# A two-helix minibinder for a bacterial uracil-DNA glycosylase-like protein

The target is a bacterial protein with a uracil-DNA glycosylase-like domain, and the binder is an 86-residue minibinder. Every structure here is a computed model of the pair, and every binding outcome is a prediction drawn from such models rather than a measurement.

Target sequence: MFVTHLFEPVFNHESRVLILGTMPSPKSRELGFYYGHPRNRFWPVMADIFKEPYPETTQEKIAFCHRNHVAVWDVLKSCEISGADDNSIKNPVPNDMNEILSQAPIQAVFATGTKASTLYQKYCYPLTGIPIIKLPSTSPANCGTSYEKLREAYLAILNYL

Starting binder: QSEELIQLIRIFAALVRNFFFVMRMAMAAMRRMRSSGSSSDRARRRRRRRRRRRRERNIRFYGERLAHLARRIAAIAREIREAMQQ

The predicted pose of the binder on its target:
């Protein structure tokens, strides 16, 4: 199935950290925002490490990111994919990372999972020169990573703010 | 072939554009480091150490990106030259 990335990147001129997934899941696309699946642990973990209340609405999530100097996007602009299976990705077309990097003082780039990290290294790193730091996936499908392990890994974001 | 050459030129242009973006970001970062407030002697020593560490990180960070892009630009220019010679 051919999929196009329809979300705007979340950032402003004060963003210092960029967090990249591969492509929004079918549930996130249905619900209309990044990491939108009710069981995705991204927003709970982010709220936890920044010691803030869980952001409920899309506008609150955007404000949360701006206030904490975090940018959110994905590696791919388009691809062919079966459901949410990142291993089924064909014909990837990357986003142009300079849409953010030219406008914000990004000091670190993080991937949410292995596939985003691999695709960034192949298609984006040659043009950006910024190494990517891999974080565990927050997807509900990642059953093997406890909340405590996710939180511990995501604390690394605070080192670059 | 002309399609290959066009693709190489497109990559070259993107790298040059990115090089200038990084230069602009580096200059903006240097301007911000010159602006700082004042306070007590102990706070002044901590502020001076923090500023020096931040300056060193920025120089390394932007310097490594510029070096990376410069190497990529040189490599693509060589590929363009070779493609033109067939």
């Amino acid at each position: 199935m051919f999929v196009t990335h329809l979300f705007e990147p979340v950032f402003n001129h004060e963003s210092r950290v960029l967090i990249l997934g591969t492509m929004p899941s079918p549930k996130s696309r249905e619900l209309g925002f990044y990491y939108g699946h009710p069981r995705n642990r991204f927003w709970p973990v982010m709220a936890d490490i920044f010691k803030e209340p869980y952001p409920e609405t899309t506008q609150e999530k955007i404000a949360f990111c701006h206030r904490n100097h975090v940018a959110v996007w994905d590696v791919l602009k388009s691809c062919e994919i079966s459901g949410a299976d990142d291993n089924s990705i064909k014909n990837p077309v990357p986003n142009d990372m300079n849409e953010i990097l030219s406008q914000a003082p990004i000091q670190a780039v993080f991937a949410t999972g292995t596939k985003a990290s691999t695709l960034y290294q192949k298609y984006c790193y040659p043009l950006t020169g910024i190494p990517i730091i891999k974080l565990p996936s927050t997807s509900p499908a990642n059953c093997g990573t406890s909340y405590e392990k996710l939180r511990e890994a995501y604390l690394a974001i605070l080192n670059y703010l | 072939q002309s399609e290959e050459l066009i693709q190489l030129i497109r990559i070259f242009a993107a790298l040059v554009r990115n090089f200038f973006f990084v230069m602009r970001m580096a200059m903006a970062a240097m301007r911000r480091m010159r602006s700082s407030g004042s306070s007590s002697d102990r706070a002044r020593r901590r502020r001076r150490r923090r500023r020096r560490r931040r300056r060193e990180r920025n120089i390394r960070f932007y310097g490594e990106r510029l070096a990376h892009l410069a190497r990529r630009i040189a490599a693509i220019a060589r590929e363009i030259r070779e493609a033109m010679q067939q």

The site includes two helical stretches of the target, one bearing N98, S102 and Q103 and the other running from Y125 to T128. The loops that follow them supply A104, P105, Q107, G129 and I130. At the start, binder helix 1 lies across N98, S102, P105 and L127, while helix 2 meets Q107 and the stretch from Y125 to I130.

Each variant is made from the working design, meaning the best so far, and compared with it. Replacements always refer to the binder.

## The loops around P105 and I130

Q: Binder M25 rests against target A104 and P105, while N58 only grazes Q107. Is the variant with M25F and N58A predicted to bind worse than the starting design?

A: No, it is predicted to bind better and becomes the working design. F25 covers target S102 through P105, and A58 still only grazes Q107. Binder Y62 gains a hydrogen bond to Q107, and R72 one to the P126 backbone, while R17 loses its salt bridge with target D96. The ring's broader coverage may help, though the replacements are not tested separately.

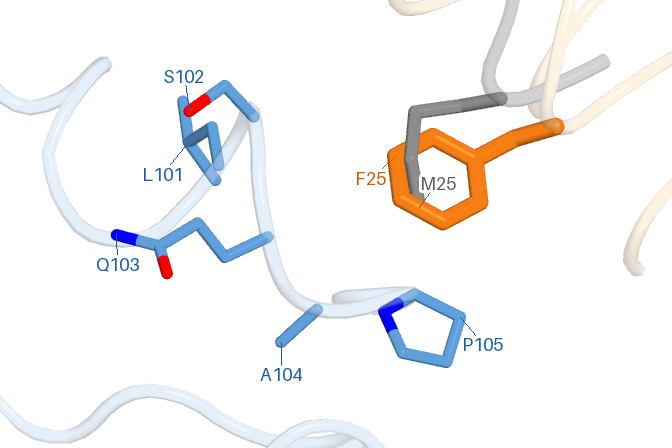
M25F beside target L101 to P105, with the old side chain gray, the new one orange and target residues blue. Each close-up shows one of several predicted models, with close polar atoms joined by dashes; the discussion ignores those that don't recur across predictions.

Q: Binder A58 skims target Q107, while R65 hydrogen-bonds to the T128 backbone and lies against I130. Do A58V and R65F make the modelled binder stickier?

A: No, far less sticky, so both are dropped. V58 still skims Q107, but F65 finds no steady contact. Binder L15 and N18 also lose their hold on target L127, and N18 its bond to N98. Phenylalanine cannot donate arginine's hydrogen bond, which may contribute.

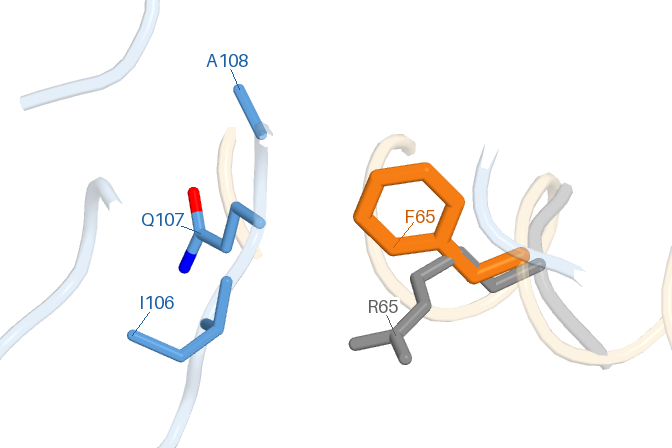
R65F near target I106, Q107 and A108, with the old binder laid onto the new pose.

Q: Binder R54 touches the like-charged target R16, and R65 engages T128 and I130. Which is predicted to bind more tightly, the variant with R54T and R65H or the working design?

A: The working design, by a wide margin. T54 just reaches target L161, and H65 sits against G129 and I130 without bonding to T128. Binder Y62 and H68 lose their hydrogen bonds too. Histidine may be too short to stand in for arginine, although R54T could share the blame.

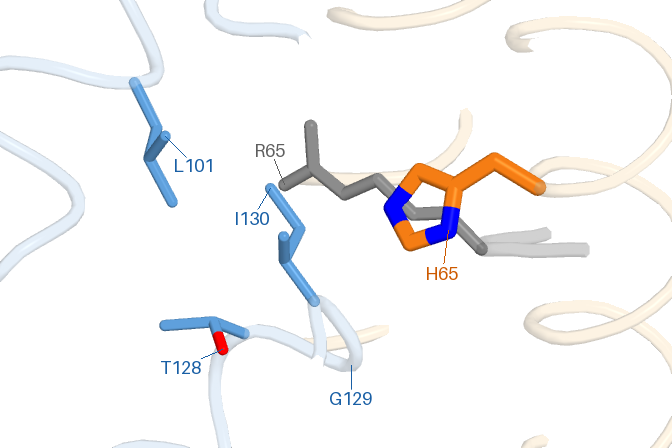
R65H beside target L101, T128, G129 and I130.

## Along helix 2

Q: Binder R44 has no steady contact with the target. Could you say whether R44H is a favourable change for predicted binding?

A: No, it is unfavourable and is not kept. H44 makes no steady contact either, so the contacts do not explain the loss.

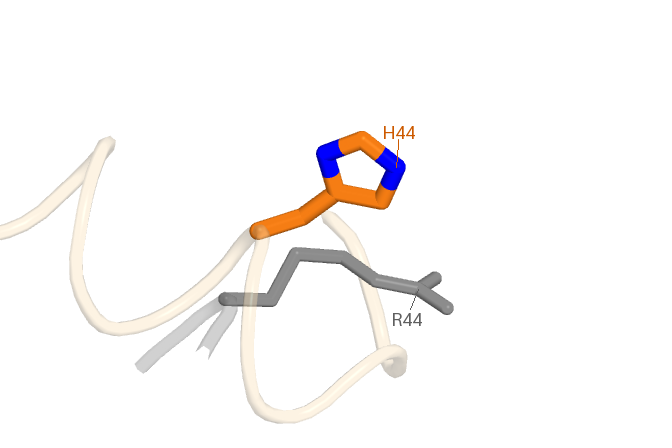
R44H, with no target residue close enough to be drawn.

Q: Binder R72 hydrogen-bonds to the backbone of target P126. Relative to the working design, is the R72V variant predicted to be a tighter or a looser binder?

A: Much looser, and R72 stays. The model cannot place the variant on the target with confidence. Valine is short, uncharged and less suited to a helix, and any of these differences might matter.

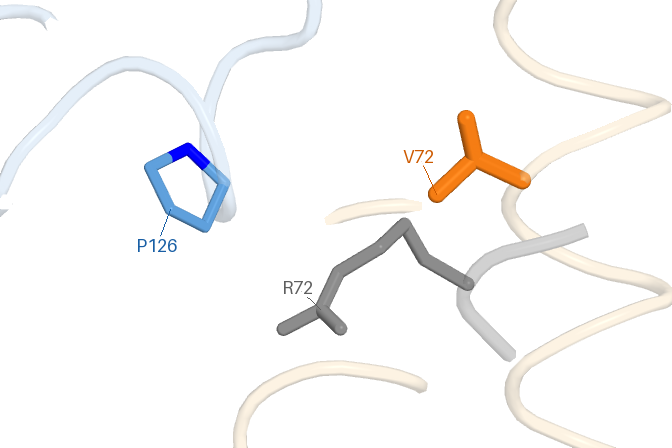
R72V beside target P126.

Q: Binder A58 makes only glancing contact with target Q107. Is the A58R variant expected to bind worse than the working design?

A: No, it is expected to bind better, and R58 is carried forward. Its long side chain lies against Q107, which probably outweighs the cost of approaching the positive target R16. Meanwhile, binder R54 is no longer close to that charge, and R72 loses its hydrogen bond to P126.

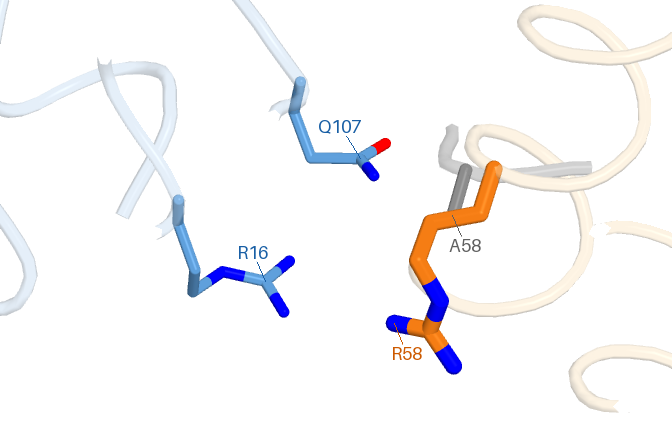
A58R beside target R16 and Q107.

Q: Binder R60 has no lasting contact with the target. Does R60A make the binder stickier in the model?

A: No, about equally sticky, so the working design stands. A60 also stays clear of the target, consistent with a position that contributes little to the interface.

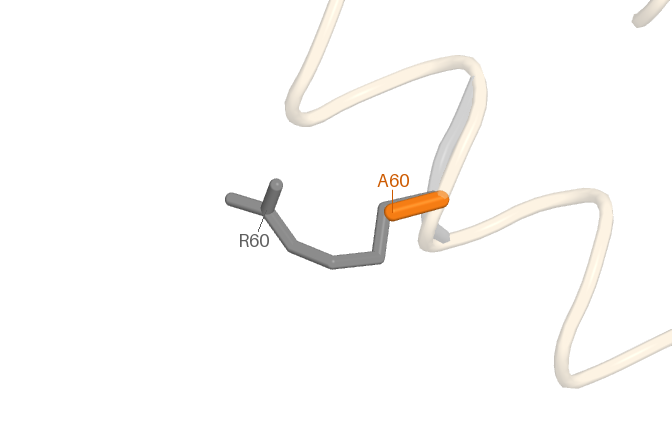
R60A, with no target residue near enough to show.

Q: In the current working design, binder R72 only brushes target P126. With R72V made on this background, which is predicted to bind more tightly, the variant or the working design?

A: The working design, by far. V72 brushes target P126 and L127. Binder A14 gains contact with N98, and F21 with Q103 and A104, but N18 loses its bond to L127 and F25 slips off S102 and A104. Since R72 has no steady hydrogen bond to lose here, its charge or its support of the helix may be what counts.

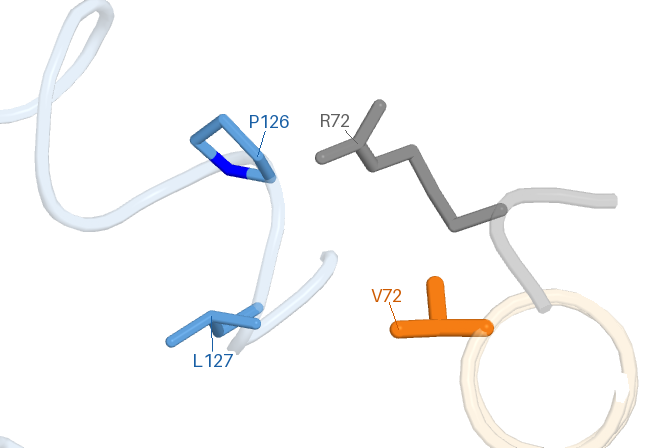
R72V beside target P126 and L127.

## Helix 1 and the surface around N98 and S102

Q: Binder A14 lightly touches target L127, and F25 covers S102, A104 and P105. Are A14G and F25I together favourable for predicted binding?

A: No, strongly unfavourable, and neither is kept. No reliable pose emerges. Glycine tends to loosen helices, and isoleucine lacks the ring's broad face, so either could be responsible.

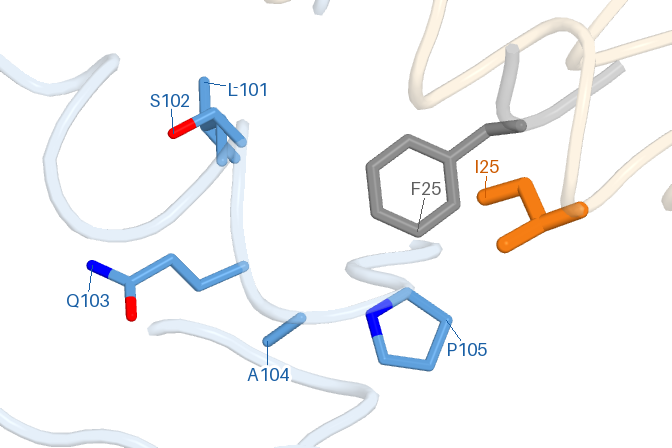
F25I beside target L101 to P105.

Q: Binder N18 hydrogen-bonds to target N98 and the L127 backbone, while R65 bonds to T128 and contacts I130. Is the variant with N18D and R65E modelled as a tighter or a looser binder?

A: Far looser, with no dependable placement, so it is discarded. Backbone carbonyl oxygens need hydrogen-bond donors, which the asparagine and arginine side chains offer and the negatively charged replacements do not. That may explain the loss, but this pair cannot apportion it.

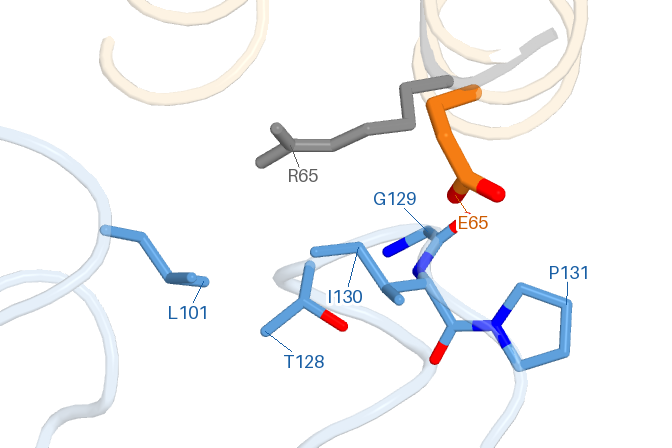
R65E near target L101 and T128 to P131, with the variant laid onto the earlier design's pose.

Q: Binder F21 rests on target S102, and R58 lies against Q107 near R16. Is the variant with F21Y and R58N predicted to bind worse than the working design?

A: Yes, much worse, and it is set aside. Its position on the target is uncertain. Shortening residue 58 may give up the Q107 contact, while tyrosine's added hydroxyl may fit poorly.

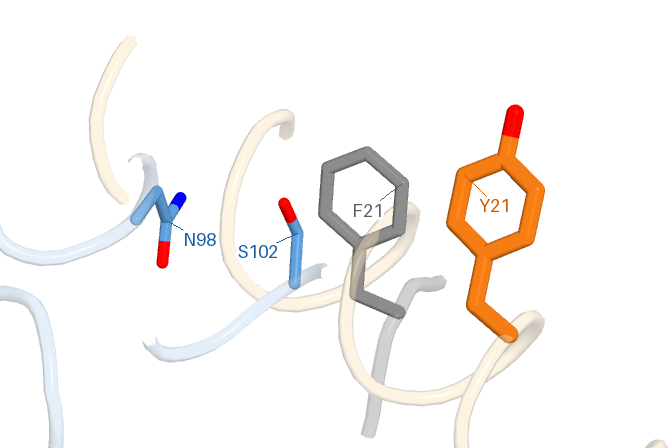
F21Y near target N98 and S102, with the variant laid onto the earlier design's pose.

## S102 and the stretch from Y125 to I130

Q: Binder F21 contacts target S102. H68 sits against Y125, P126 and G129 and hydrogen-bonds to the backbones of Y125 and P126. Do F21W and H68F make the predicted interaction stickier?

A: No, about equally sticky, and the pair is not adopted. W21 reaches both N98 and S102, while F68 keeps histidine's neighbours without its hydrogen bonds. Binder R72 regains its bond to P126, and R65 loses its bond to T128. The gains and losses may cancel.

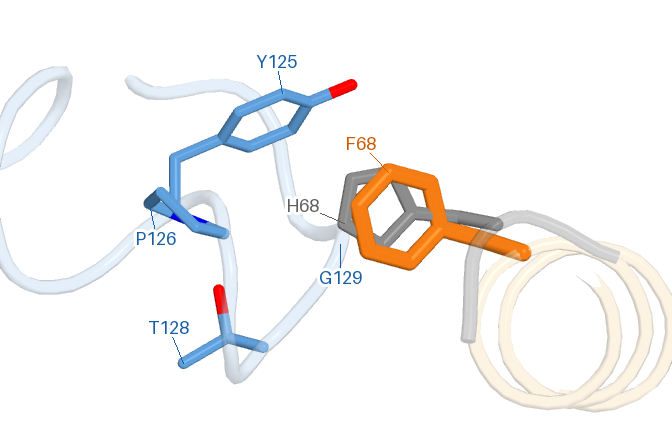
H68F beside target Y125, P126, T128 and G129.

Q: Binder R65 bonds to the backbone of target T128 and leans on I130. Which is expected to bind more tightly, the variant with R65E alone or the working design?

A: The working design, by a large margin, and the variant has no trustworthy pose. Reversing this charge is therefore damaging even without N18D. The previous variant tolerates losing the T128 bond, so arginine's length and positive charge probably matter as well.

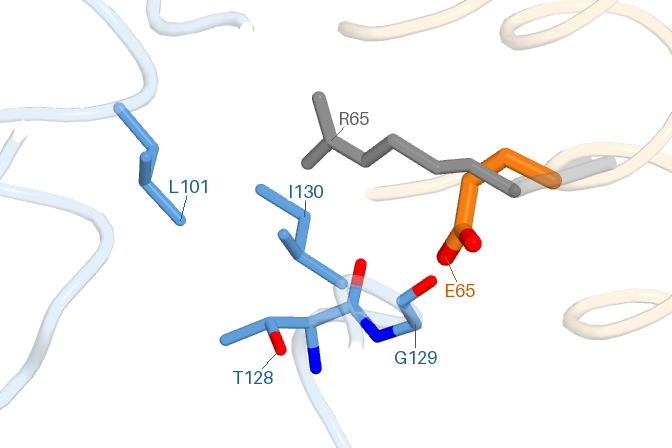
R65E near target L101, T128, G129 and I130, with the variant laid onto the earlier design's pose.

Q: Binder F21 lies on target S102, and H68 contacts Y125, P126 and G129, with hydrogen bonds to the backbone. Would you say F21N with H68F is favourable for predicted binding?

A: Yes, favourable, and both enter the working design. N21 still touches S102 and hydrogen-bonds to target N98, a bond that binder N18 gives up. F68 keeps the same neighbours, and R72 bonds to P126 again.

The F21W variant also carries H68F and only ties, so asparagine appears to suit position 21 better than tryptophan does, plausibly because N98 and S102 are polar. The contribution of H68F itself remains unknown.

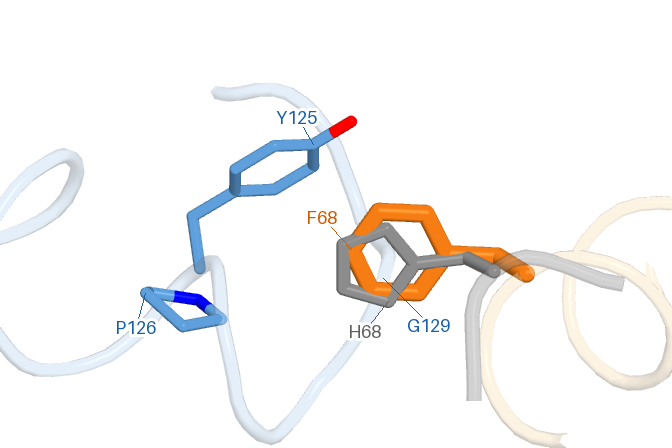
H68F beside target Y125, P126 and G129.

## Helix 2 and the contact with L127

Q: Binder G63 makes no steady target contact. Is the G63R variant predicted to be a tighter or a looser binder than the working design?

A: Neither; predicted affinity is about the same, and G63 stays. R63 finds no steady partner, and any help it gives the helix does not show in the outcome.

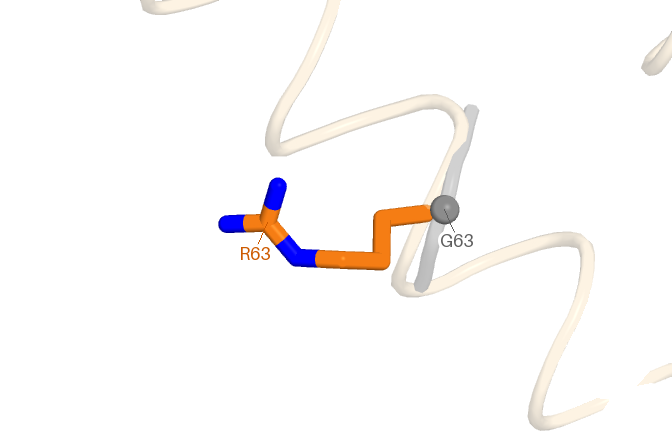
G63R, with no target residue close enough to appear.

Q: Binder L15 sits against target L127, while R57 has no steady target contact. Is the variant with L15I and R57G expected to bind worse than the working design?

A: Yes, far worse, so both are rejected. I15 still touches L127, and G57 has no steady contact. Binder N18 now rests against target N98, but N21 loses its hydrogen bond there. Isoleucine's branching near the backbone could disturb the fit, or glycine could weaken helix 2.

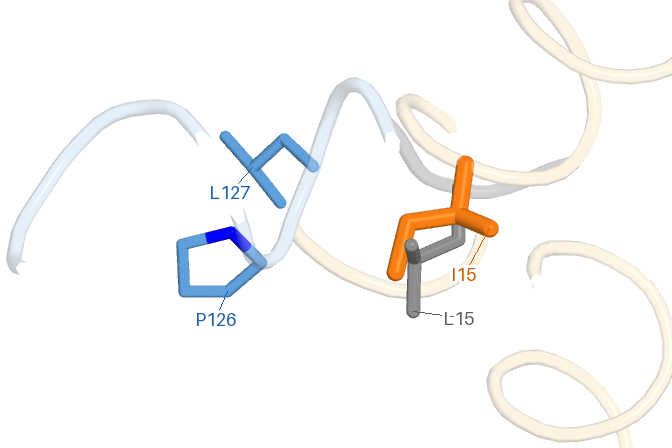
L15I beside target P126 and L127.

Q: Binder I11 grazes target L127, and L15 rests against it. Do I11S and L15I make the modelled binder stickier?

A: No, far less sticky, and the working design is unchanged. Neither new residue holds the target, and the pose shifts. Binder N18 trades its bond to L127 for one to N98, and N21 exchanges its former contacts for a bond to the S102 backbone. Y62 gains a bond to the P105 backbone. Losing hydrophobic contact with L127 is a plausible cause, though L15I is never tested alone.

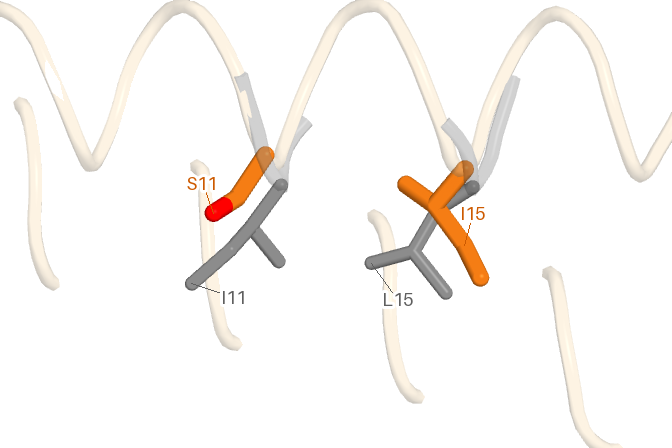
L15I and I11S, with the old binder laid onto the new pose and no target residue close enough to be drawn.

## The whole interface

The best design overall carries F21N, M25F, N58R and H68F. It is predicted to bind far better than the starting design, and its interface is modelled with confidence.

Final binder: QSEELIQLIRIFAALVRNFFNVMRFAMAAMRRMRSSGSSSDRARRRRRRRRRRRRERRIRFYGERLAFLARRIAAIAREIREAMQQ

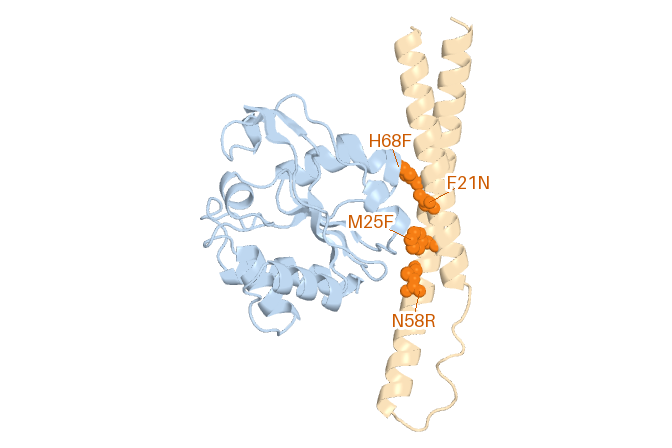
The final complex, with the target pale blue, the binder pale orange and side chains that differ from the start as orange spheres.

On binder helix 1, the predictions favour leucine at 15 against target L127 and a broad aromatic ring at 25 over S102 to P105. Between them, the best design uses hydrogen-bonding side chains: N18 to the L127 backbone, N21 to N98 and R24 to the S102 backbone.

On helix 2, they favour arginine at 58 against target Q107, at 65 beside T128 and I130, and at 72 near P126. These have the clearest support, since each position is tested by a single replacement. Binder F61 covers Q107 and I130, Y62 hydrogen-bonds to Q107, and a ring at 68 fits against Y125, P126 and G129.

The predictions argue against glutamate at 65, valine at 72 and, for unexplained reasons, histidine at 44. Evidence from paired replacements also suggests caution with other residues at 65, an acid at 18, isoleucine at 15 or 25, and new glycines in the helices. Positions 60 and 63 tolerate the replacements tried, with no predicted gain.